Target: adenosylcobinamide kinase.

Target sequence: MILILGGARSGKSSYAEEKARVLNETLGGDVLYVATSIAFDEDMKDRIKKHQASRPSHWHTLEQYKDFETLSEQPDFIGANVVMMDCVTLMVSNLLLEYQVDFDHVDRGTIDQMEQDITKQVLAFVSACKKANKAFILVSNEVGLGIVPAYRLGSIFRDIAGRINQLLAREAEEVYFLVSGIPMKIK

Starting minibinder sequence: MSFLMRKLRKLFEEVGIDEEIEEALEREDARRLLVIVARLYRRGKISLEQKAQFFRLLIAKAVSDDPND

Co-folded model of the target and the binder:
Amino acid sequence: MILILGGARSGKSSYAEEKARVLNETLGGDVLYVATSIAFDEDMKDRIKKHQASRPSHWHTLEQYKDFETLSEQPDFIGANVVMMDCVTLMVSNLLLEYQVDFDHVDRGTIDQMEQDITKQVLAFVSACKKANKAFILVSNEVGLGIVPAYRLGSIFRDIAGRINQLLAREAEEVYFLVSGIPMKIK
Amino acid sequence: MSFLMRKLRKLFEEVGIDEEIEEALEREDARRLLVIVARLYRRGKISLEQKAQFFRLLIAKAVSDDPND
């Protein structure tokens, strides 16, 4: 597993795509691009289509942020030797916001349970890729360097995303941090 | 105005755009917009679902590598 970290406009997504392209040249087969953003209107769906059209025809897109326990059954996953997820941060955000709770009044025990559930979803993706012997790349944001206003939902999100990034960095064989378009290998 | 900021503007239009919101949108001030959203929710001006929609877009803006964002 390769973990690629960076802030907004850091070049993390472009670097991850380059890594996937180089791996694909060596490994052959298809590439599966997993998009974790939610497209809730036609403008957003059209933008995803434009991004997909700009990639080679053997790169396939899966728009999904949960339920990766059945990823091994997806035809585009089966045919791929390289898998790339962009990004873990949006996956965590989307999963957190599925809870129908008032984050201003949520207790510590409920926060801990939400974190455990979200972590299991992230690890389901990692496990599916490992079991299928995929070369796989995870893109994530370094949220701790971004200043998020002091409010309950923001701090809950920051802390969960930060701990998941630590977990993924421990699992990764290689970790890169993008600084102004320049990759720094930190593991 | 960036793509994600145009989406945010549309969402704010549903609740009414005052001078404070307009200025924050023009400056693309995501931090100020998060404070405004928290205030709107606390005052009962937006639902929990609307707060979640705002948060999704603001996080997407904060993490985006797309030059059009």
């Amino acid at each position: 597993m390769i973990l690629i970290l960076g802030g907004a406009r850091s070049g993390k997504s472009s670097y991850a795509e380059e890594k996937a392209r180089v791996l694909n040249e060596t490994l052959g087969g298809d590439v599966l691009y997993v998009a974790t953003s939610i497209a809730f209107d036609e403008d957003m769906k059209d933008r995803i289509k434009k991004h997909q059209a700009s990639r080679p025809s053997h790169w396939h897109t899966l728009e999904q942020y949960k339920d990766f326990e059945t990823l091994s059954e997806q035809p585009d996953f089966i045919g791929a030797n390289v898998v790339m997820m962009d990004c873990v941060t949006l996956m965590v955000s989307n999963l957190l916001l599925e809870y129908q709770v008032d984050f201003d009044h949520v207790d510590r025990g409920t926060i801990d349970q939400m974190e455990q559930d979200i972590t299991k979803q992230v690890l389901a993706f990692v496990s599916a890729c490992k079991k299928a012997n995929k070369a796989f790349i995870l893109v994530s944001n370094e949220v701790g360097l971004g200043i998020v206003p002091a409010y309950r939902l923001g701090s809950i999100f920051r802390d969960i995303a930060g701990r998941i990034n630590q977990l993924l960095a421990r699992e990764a064989e290689e970790v890169y941090f993008l600084v102004s378009g320049i990759p720094m290998k930190i593991k | 105005m960036s793509f994600l900021m145009r989406k945010l503007r549309k969402l704010f239009e549903e609740v009414g755009i005052d001078e404070e919101i307009e200025e924050a949108l023009e400056r693309e001030d995501a931090r100020r917009l998060l404070v405004i959203v928290a205030r709107l929710y606390r005052r009962g001006k937006i639902s929990l679902e609307q707060k979640a929609q705002f948060f999704r877009l603001l996080i997407a803006k904060a993490v985006s590598d797309d030059p059009n964002d």

All structures and outcomes described here are predicted, and none rests on measurement.

## Design 1: R31M

The predicted consequence of R31M is essentially preserved binding. Binder Arg31, in helix 3, only grazes target Ile147, whereas methionine rests against it. The hydrophobic match brings no evident benefit, and the starting sequence remains the baseline, meaning the best design so far.

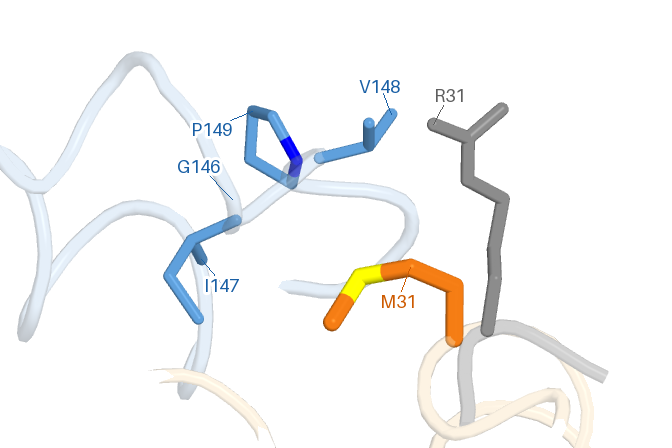
R31M, with the old side chain in gray, the new one in orange, and target Gly146, Ile147, Val148 and Pro149 in blue. Here and below, any dashes link polar atoms that lie close in one sampled model; only those that persist from model to model count as bonds in the text.

## Design 2: K7E

For K7E, binding is expected to rise. Binder Lys7, in helix 1, forms salt bridges with target Asp41 and Asp43. Glutamate places a like charge beside both, but it contacts target Met44, while binder Lys10 takes over the bridges and binder Arg56 reaches target Phe40. These adjustments may outweigh the repulsion. K7E enters the baseline.

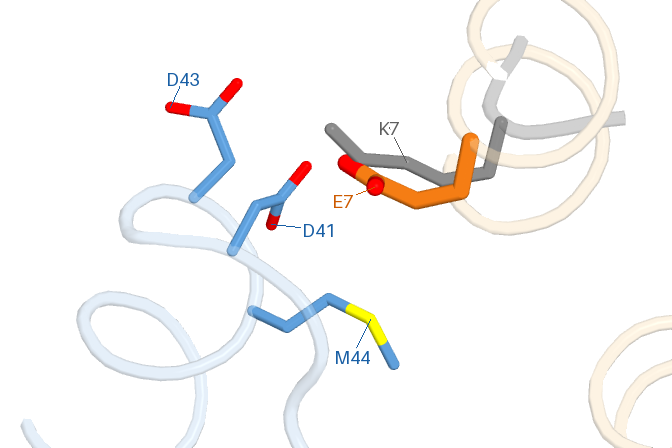
K7E beside target Asp41, Asp43 and Met44.

## Design 3: R31M, L48N, R56M

The computed outcome of R31M, L48N and R56M is a large loss of target engagement. Binder Met31 again meets target Ile147. In helix 4, however, Asn48 gives up leucine's contact with target Gln100, and Met56 stays against target Ile38 and Phe40 but cannot supply arginine's hydrogen bond to the target Leu97 backbone. The whole binder shifts, and no single substitution can be blamed. None is retained.

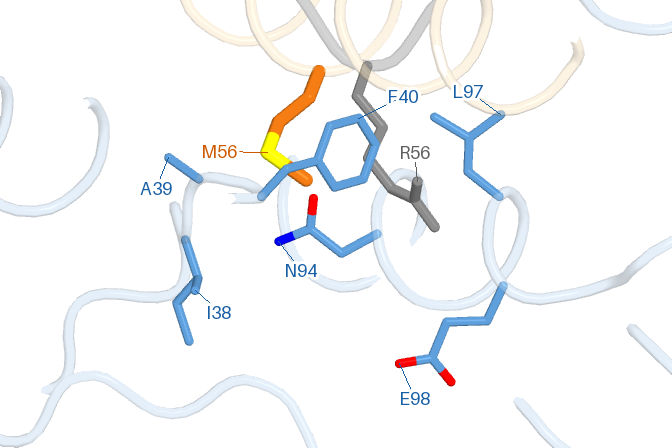
R56M with target Ile38, Ala39, Phe40 and Leu97.

## Design 4: D69F

Following D69F, the modelled complex is less stable. The binder's terminal Asp69 forms a salt bridge with target Arg47, whereas phenylalanine only lies against that residue. In this background, packing appears not to repay the lost charge pair. The baseline stands.

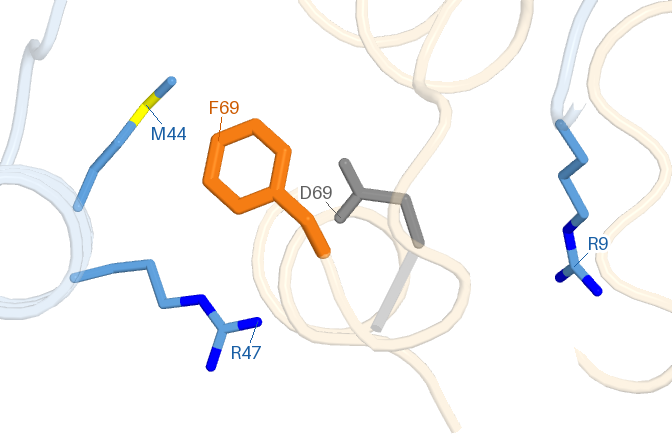
D69F near target Arg9, Met44 and Arg47.

## Design 5: A52K

Introduced into the baseline, A52K roughly preserves predicted binding. Binder Ala52, in helix 4, scarcely reaches target Leu97. Lysine lies along it and hydrogen-bonds to the backbone of target Leu97 and Tyr99. Contacts of binder Leu48 with target Gln100 and binder Ile59 with target Ser93 disappear, possibly cancelling the gain. The baseline is unchanged.

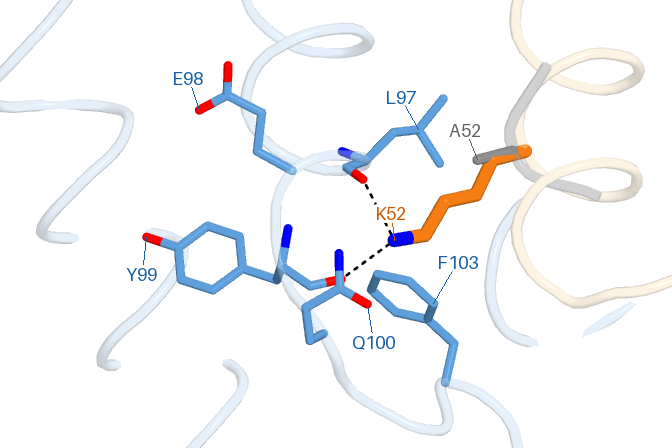
A52K beside target Leu97, Tyr99 and Gln100.

## Design 6: D69E

Relative to the baseline, D69E is predicted to bind worse. The longer acid keeps the salt bridge with target Arg47 and adds a hydrogen bond to target His51, so the contacts do not explain the decline. The substitution is dropped.

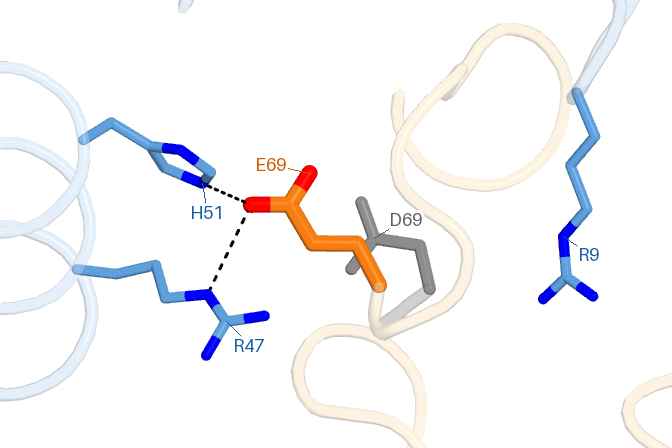
D69E with target Arg9, Arg47 and His51.

## Design 7: L57I

L57I has little consequence for computed binding. Binder Leu57, in helix 4, touches target Phe40 and Met44, while isoleucine keeps only the Phe40 contact. Either aliphatic side chain seems adequate against this aromatic ring, and the baseline retains leucine.

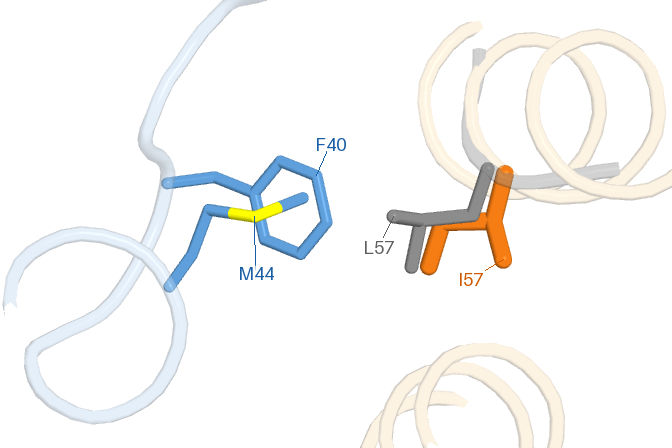
L57I beside target Phe40 and Met44.

## Design 8: E7D, L34Y, D66N

For E7D, L34Y and D66N together, binding is expected to fall. Binder Asp7 remains near target Asp41 and Asp43 and gains a salt bridge with target Arg47. That arginine loses its bridges to the binder's tail, both at Asp69 and at the now neutral position 66. In binder helix 3, Tyr34 fails to keep leucine's contact with target Tyr151. Any of these changes could contribute, and all three substitutions are discarded.

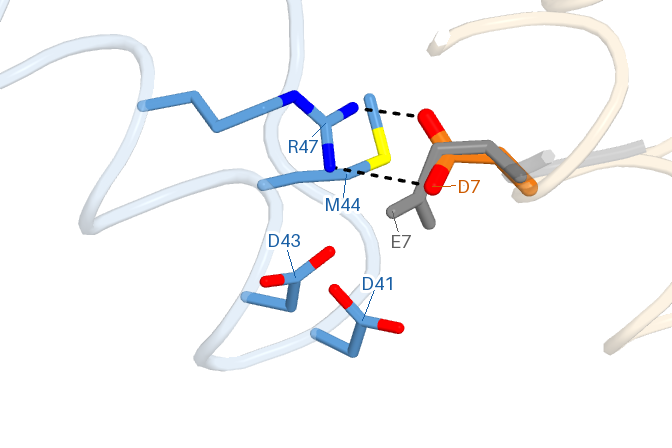
E7D among target Asp41, Asp43, Met44 and Arg47.

## Design 9: E7K, L48Q, D69Q

The predicted outcome of E7K, L48Q and D69Q is much poorer engagement. The restored binder Lys7 replaces Lys10 as the partner of target Asp41 and Asp43. Binder Gln48 exchanges packing against target Gln100 for a hydrogen bond to the target Val101 backbone, and binder Gln69 cannot form the salt bridge with target Arg47. Reversing K7E plausibly contributes, although the effects are not separated. The baseline stands.

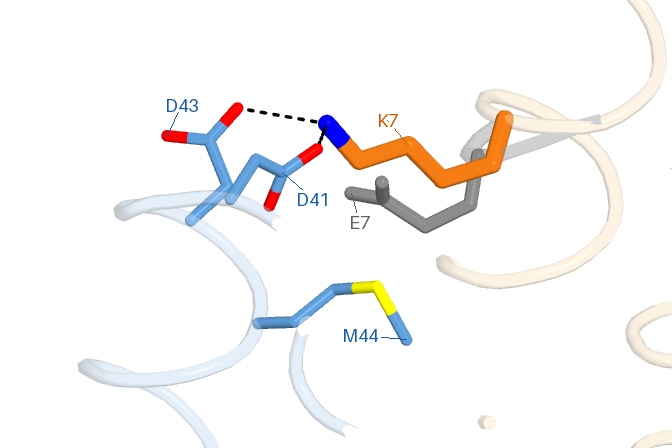
E7K beside target Asp41, Asp43 and Met44.

## Design 10: V63I

Following V63I, the modelled complex is about equally stable. At the end of binder helix 4, Val63 contacts target Leu90 and Asn141 and hydrogen-bonds through its backbone to target Lys12. Isoleucine keeps these interactions, reaches target Thr89 and adds a backbone hydrogen bond to Asn141. The site appears to accommodate the extra carbon without rewarding it, so valine stays.

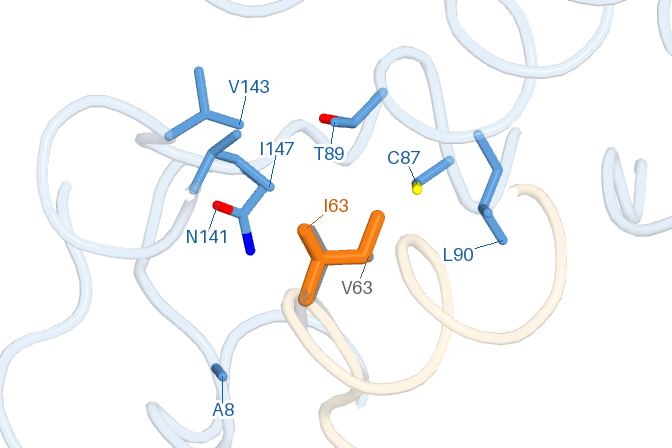
V63I with target Thr89, Leu90 and Asn141.

## Design 11: F3M

Built into the baseline, F3M greatly loosens predicted binding. Binder Phe3, in helix 1, lies across target Asp43, Met44 and Arg47. Methionine misses Asp43, and binder Leu57 also parts from target Met44. A flexible chain probably covers this surface less well than a broad, rigid ring. Phenylalanine is retained.

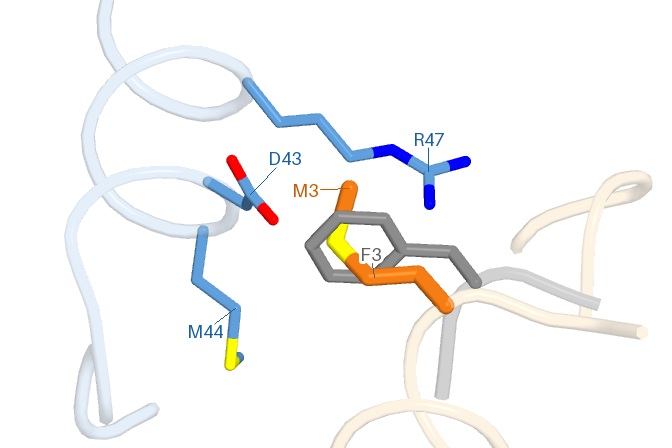
F3M beside target Asp43, Met44 and Arg47.

## Design 12: F3H

Relative to the baseline, F3H is expected to bind far worse. No reliable binding arrangement emerges, so the histidine's contacts cannot be interpreted. Together with F3M, the result suggests that this position needs phenylalanine's combination of shape and hydrophobicity, which a smaller, polar ring lacks. The baseline is unchanged.

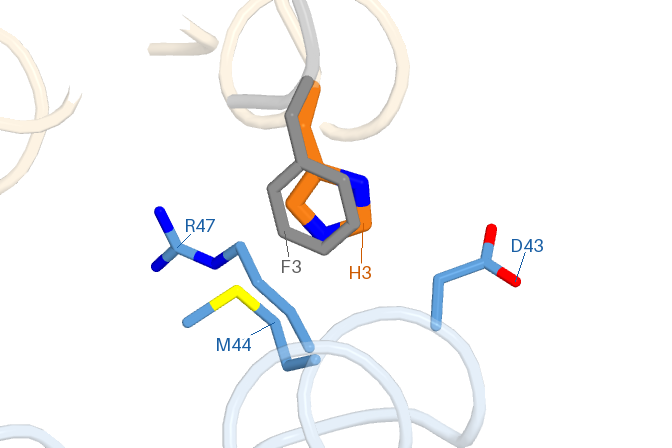
F3H with target Asp43, Met44 and Arg47.

## Design 13: A60P

The computed consequence of A60P is severely weakened binding. Binder Ala60 makes only marginal contact with target Leu90, and the proline variant cannot be placed on the target with confidence. Proline lacks the amide hydrogen needed within a helix and may distort helix 4, which carries much of the interface. Alanine stays.

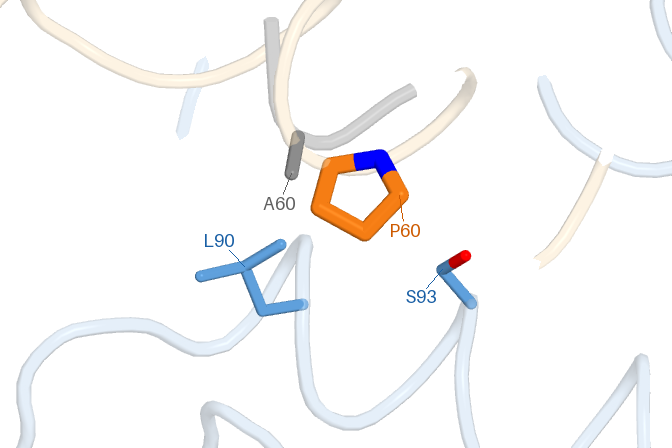
A60P near target Leu90 and Ser93.

## Design 14: L34Y, A60L, D66G

For L34Y, A60L and D66G, binding is expected to fall sharply. Binder Leu60 makes fuller contact with target Leu90 than alanine does, but binder Tyr34 only brushes target Tyr151. Binder Gly66 forfeits the salt bridge with target Arg47 and the hydrogen bond to target His51, and binder Asp69 loses its bridge too. The resemblance to design 8 casts suspicion on positions 34 and 66 without isolating either. The set is dropped.

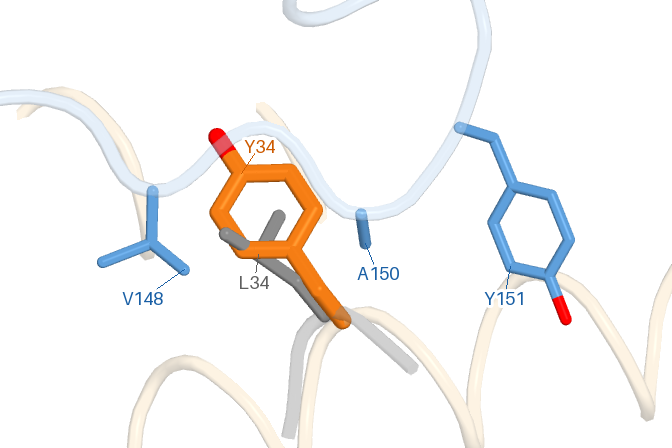
L34Y beside target Val148, Ala150 and Tyr151.

## Design 15: R27E, K51Y, D69F

The predicted outcome of R27E, K51Y and D69F is improved engagement. Binder position 27, in helix 2, has no persistent target contact before or after. In binder helix 4, Tyr51 replaces an unengaged lysine and settles against hydrophobic target Leu153. Binder Phe69 trades the salt bridge with target Arg47 for contact with target Ile48.

Elsewhere, binder Arg31 hydrogen-bonds to the target Gly146 backbone, binder Tyr41 engages target Asp102 and Asp104, and binder Lys10 loses its salt bridges. Because D69F alone is unfavorable, the gain presumably depends on one or both of its companions. All three enter the baseline.

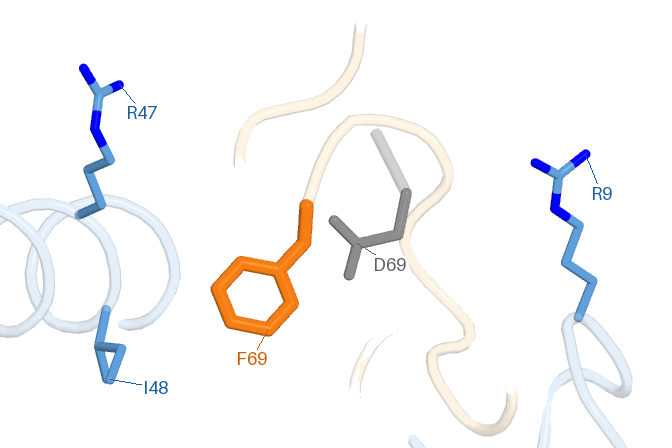
D69F near target Arg9, Arg47 and Ile48.

## Design 16: A52K

Following A52K on the new baseline, the modelled complex is more stable. Lysine keeps alanine's contact with target Leu97 and again donates hydrogen bonds to the backbone of target Leu97 and Tyr99. Binder Phe69 leaves target Ile48, but binder Leu48 keeps its contact with target Gln100. That difference from design 5 may help explain why the same bonds now pay off. A52K is carried forward.

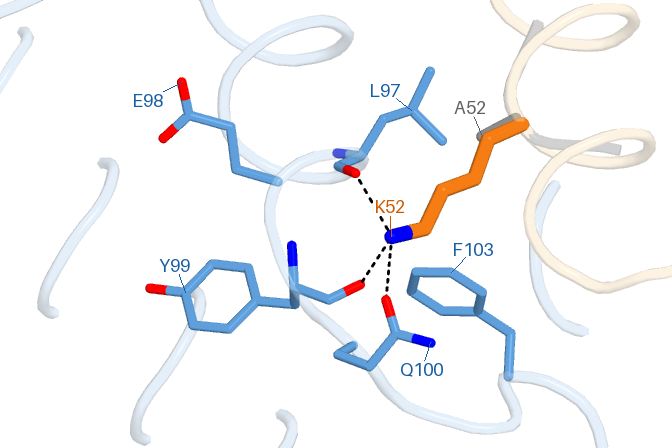
A52K with target Leu97, Tyr99, Gln100 and Phe103.

## Design 17: A38L

Engineered into the baseline, A38L greatly loosens predicted binding. Binder Ala38, in helix 3, sits against target Tyr151, and leucine additionally reaches target Ala150. Although some contacts form elsewhere, binder Val35, Tyr41 and Leu48 lose their packing against target Tyr151, Asp104 and Phe103, respectively. The added bulk probably disturbs a closely fitted surface, and alanine is retained.

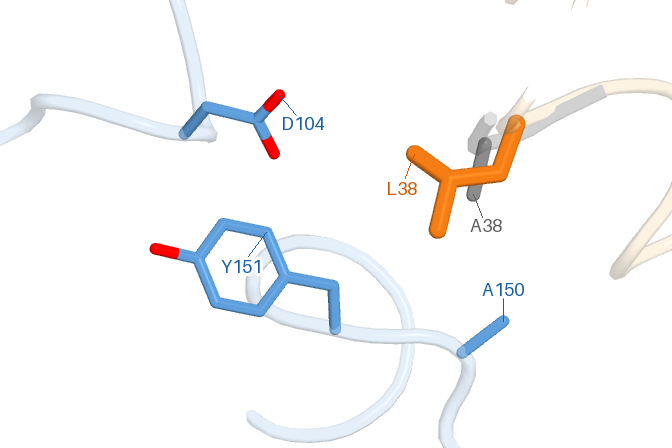
A38L among target Asp104, Ala150 and Tyr151.

## Final design and target preferences

Design 16 is the best overall. It carries K7E, R27E, K51Y, A52K and D69F, has a confidently modelled interface, and is predicted to bind far better than the starting minibinder.

Final sequence: MSFLMRELRKLFEEVGIDEEIEEALEEEDARRLLVIVARLYRRGKISLEQYKQFFRLLIAKAVSDDPNF

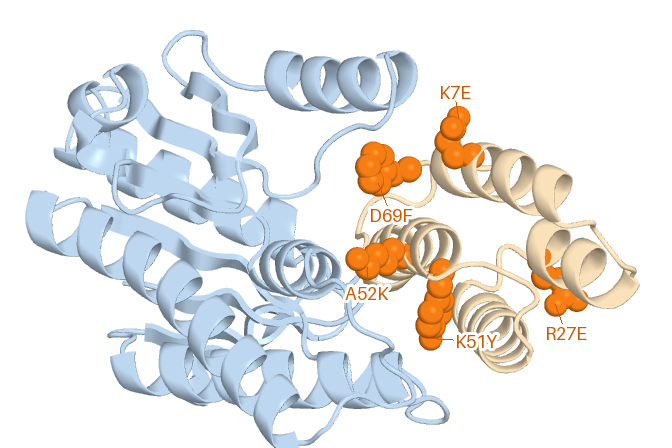
The final complex, with the target in pale blue, the binder in pale orange, and side chains that differ from the start as orange spheres.

The predictions favor a largely hydrophobic face on binder helix 4. Its Tyr51, Phe55 and Ile59 together cover target Leu97, Leu153 and Phe157, while aliphatic residues at 57 and 63, where isoleucine is tolerated, meet target Phe40 and Leu90. Lysine at binder position 52 adds bonds to the target backbone, with a benefit that depends on the background. Binder Leu48 and Arg56 seem worth keeping, although they are changed only in combinations.

Outside that helix, the predictions favor phenylalanine at binder position 3, against target Asp43, Met44 and Arg47, and a small Ala38 alongside Leu34 and Val35, against target Tyr151. Binder position 7 does better with glutamate than lysine despite the nearby target acids. In the binder's tail, Asp65, which is never varied, hydrogen-bonds to the target backbone from Arg9 to Ser13 and pairs with target Lys12. Binder position 69 prefers aspartate among single changes, with phenylalanine accepted only in combination.

The predictions argue against methionine or histidine at binder position 3, leucine's bulk at 38 and proline at 60. Less conclusively, they also disfavor combining tyrosine at 34 with loss of the acid at 66.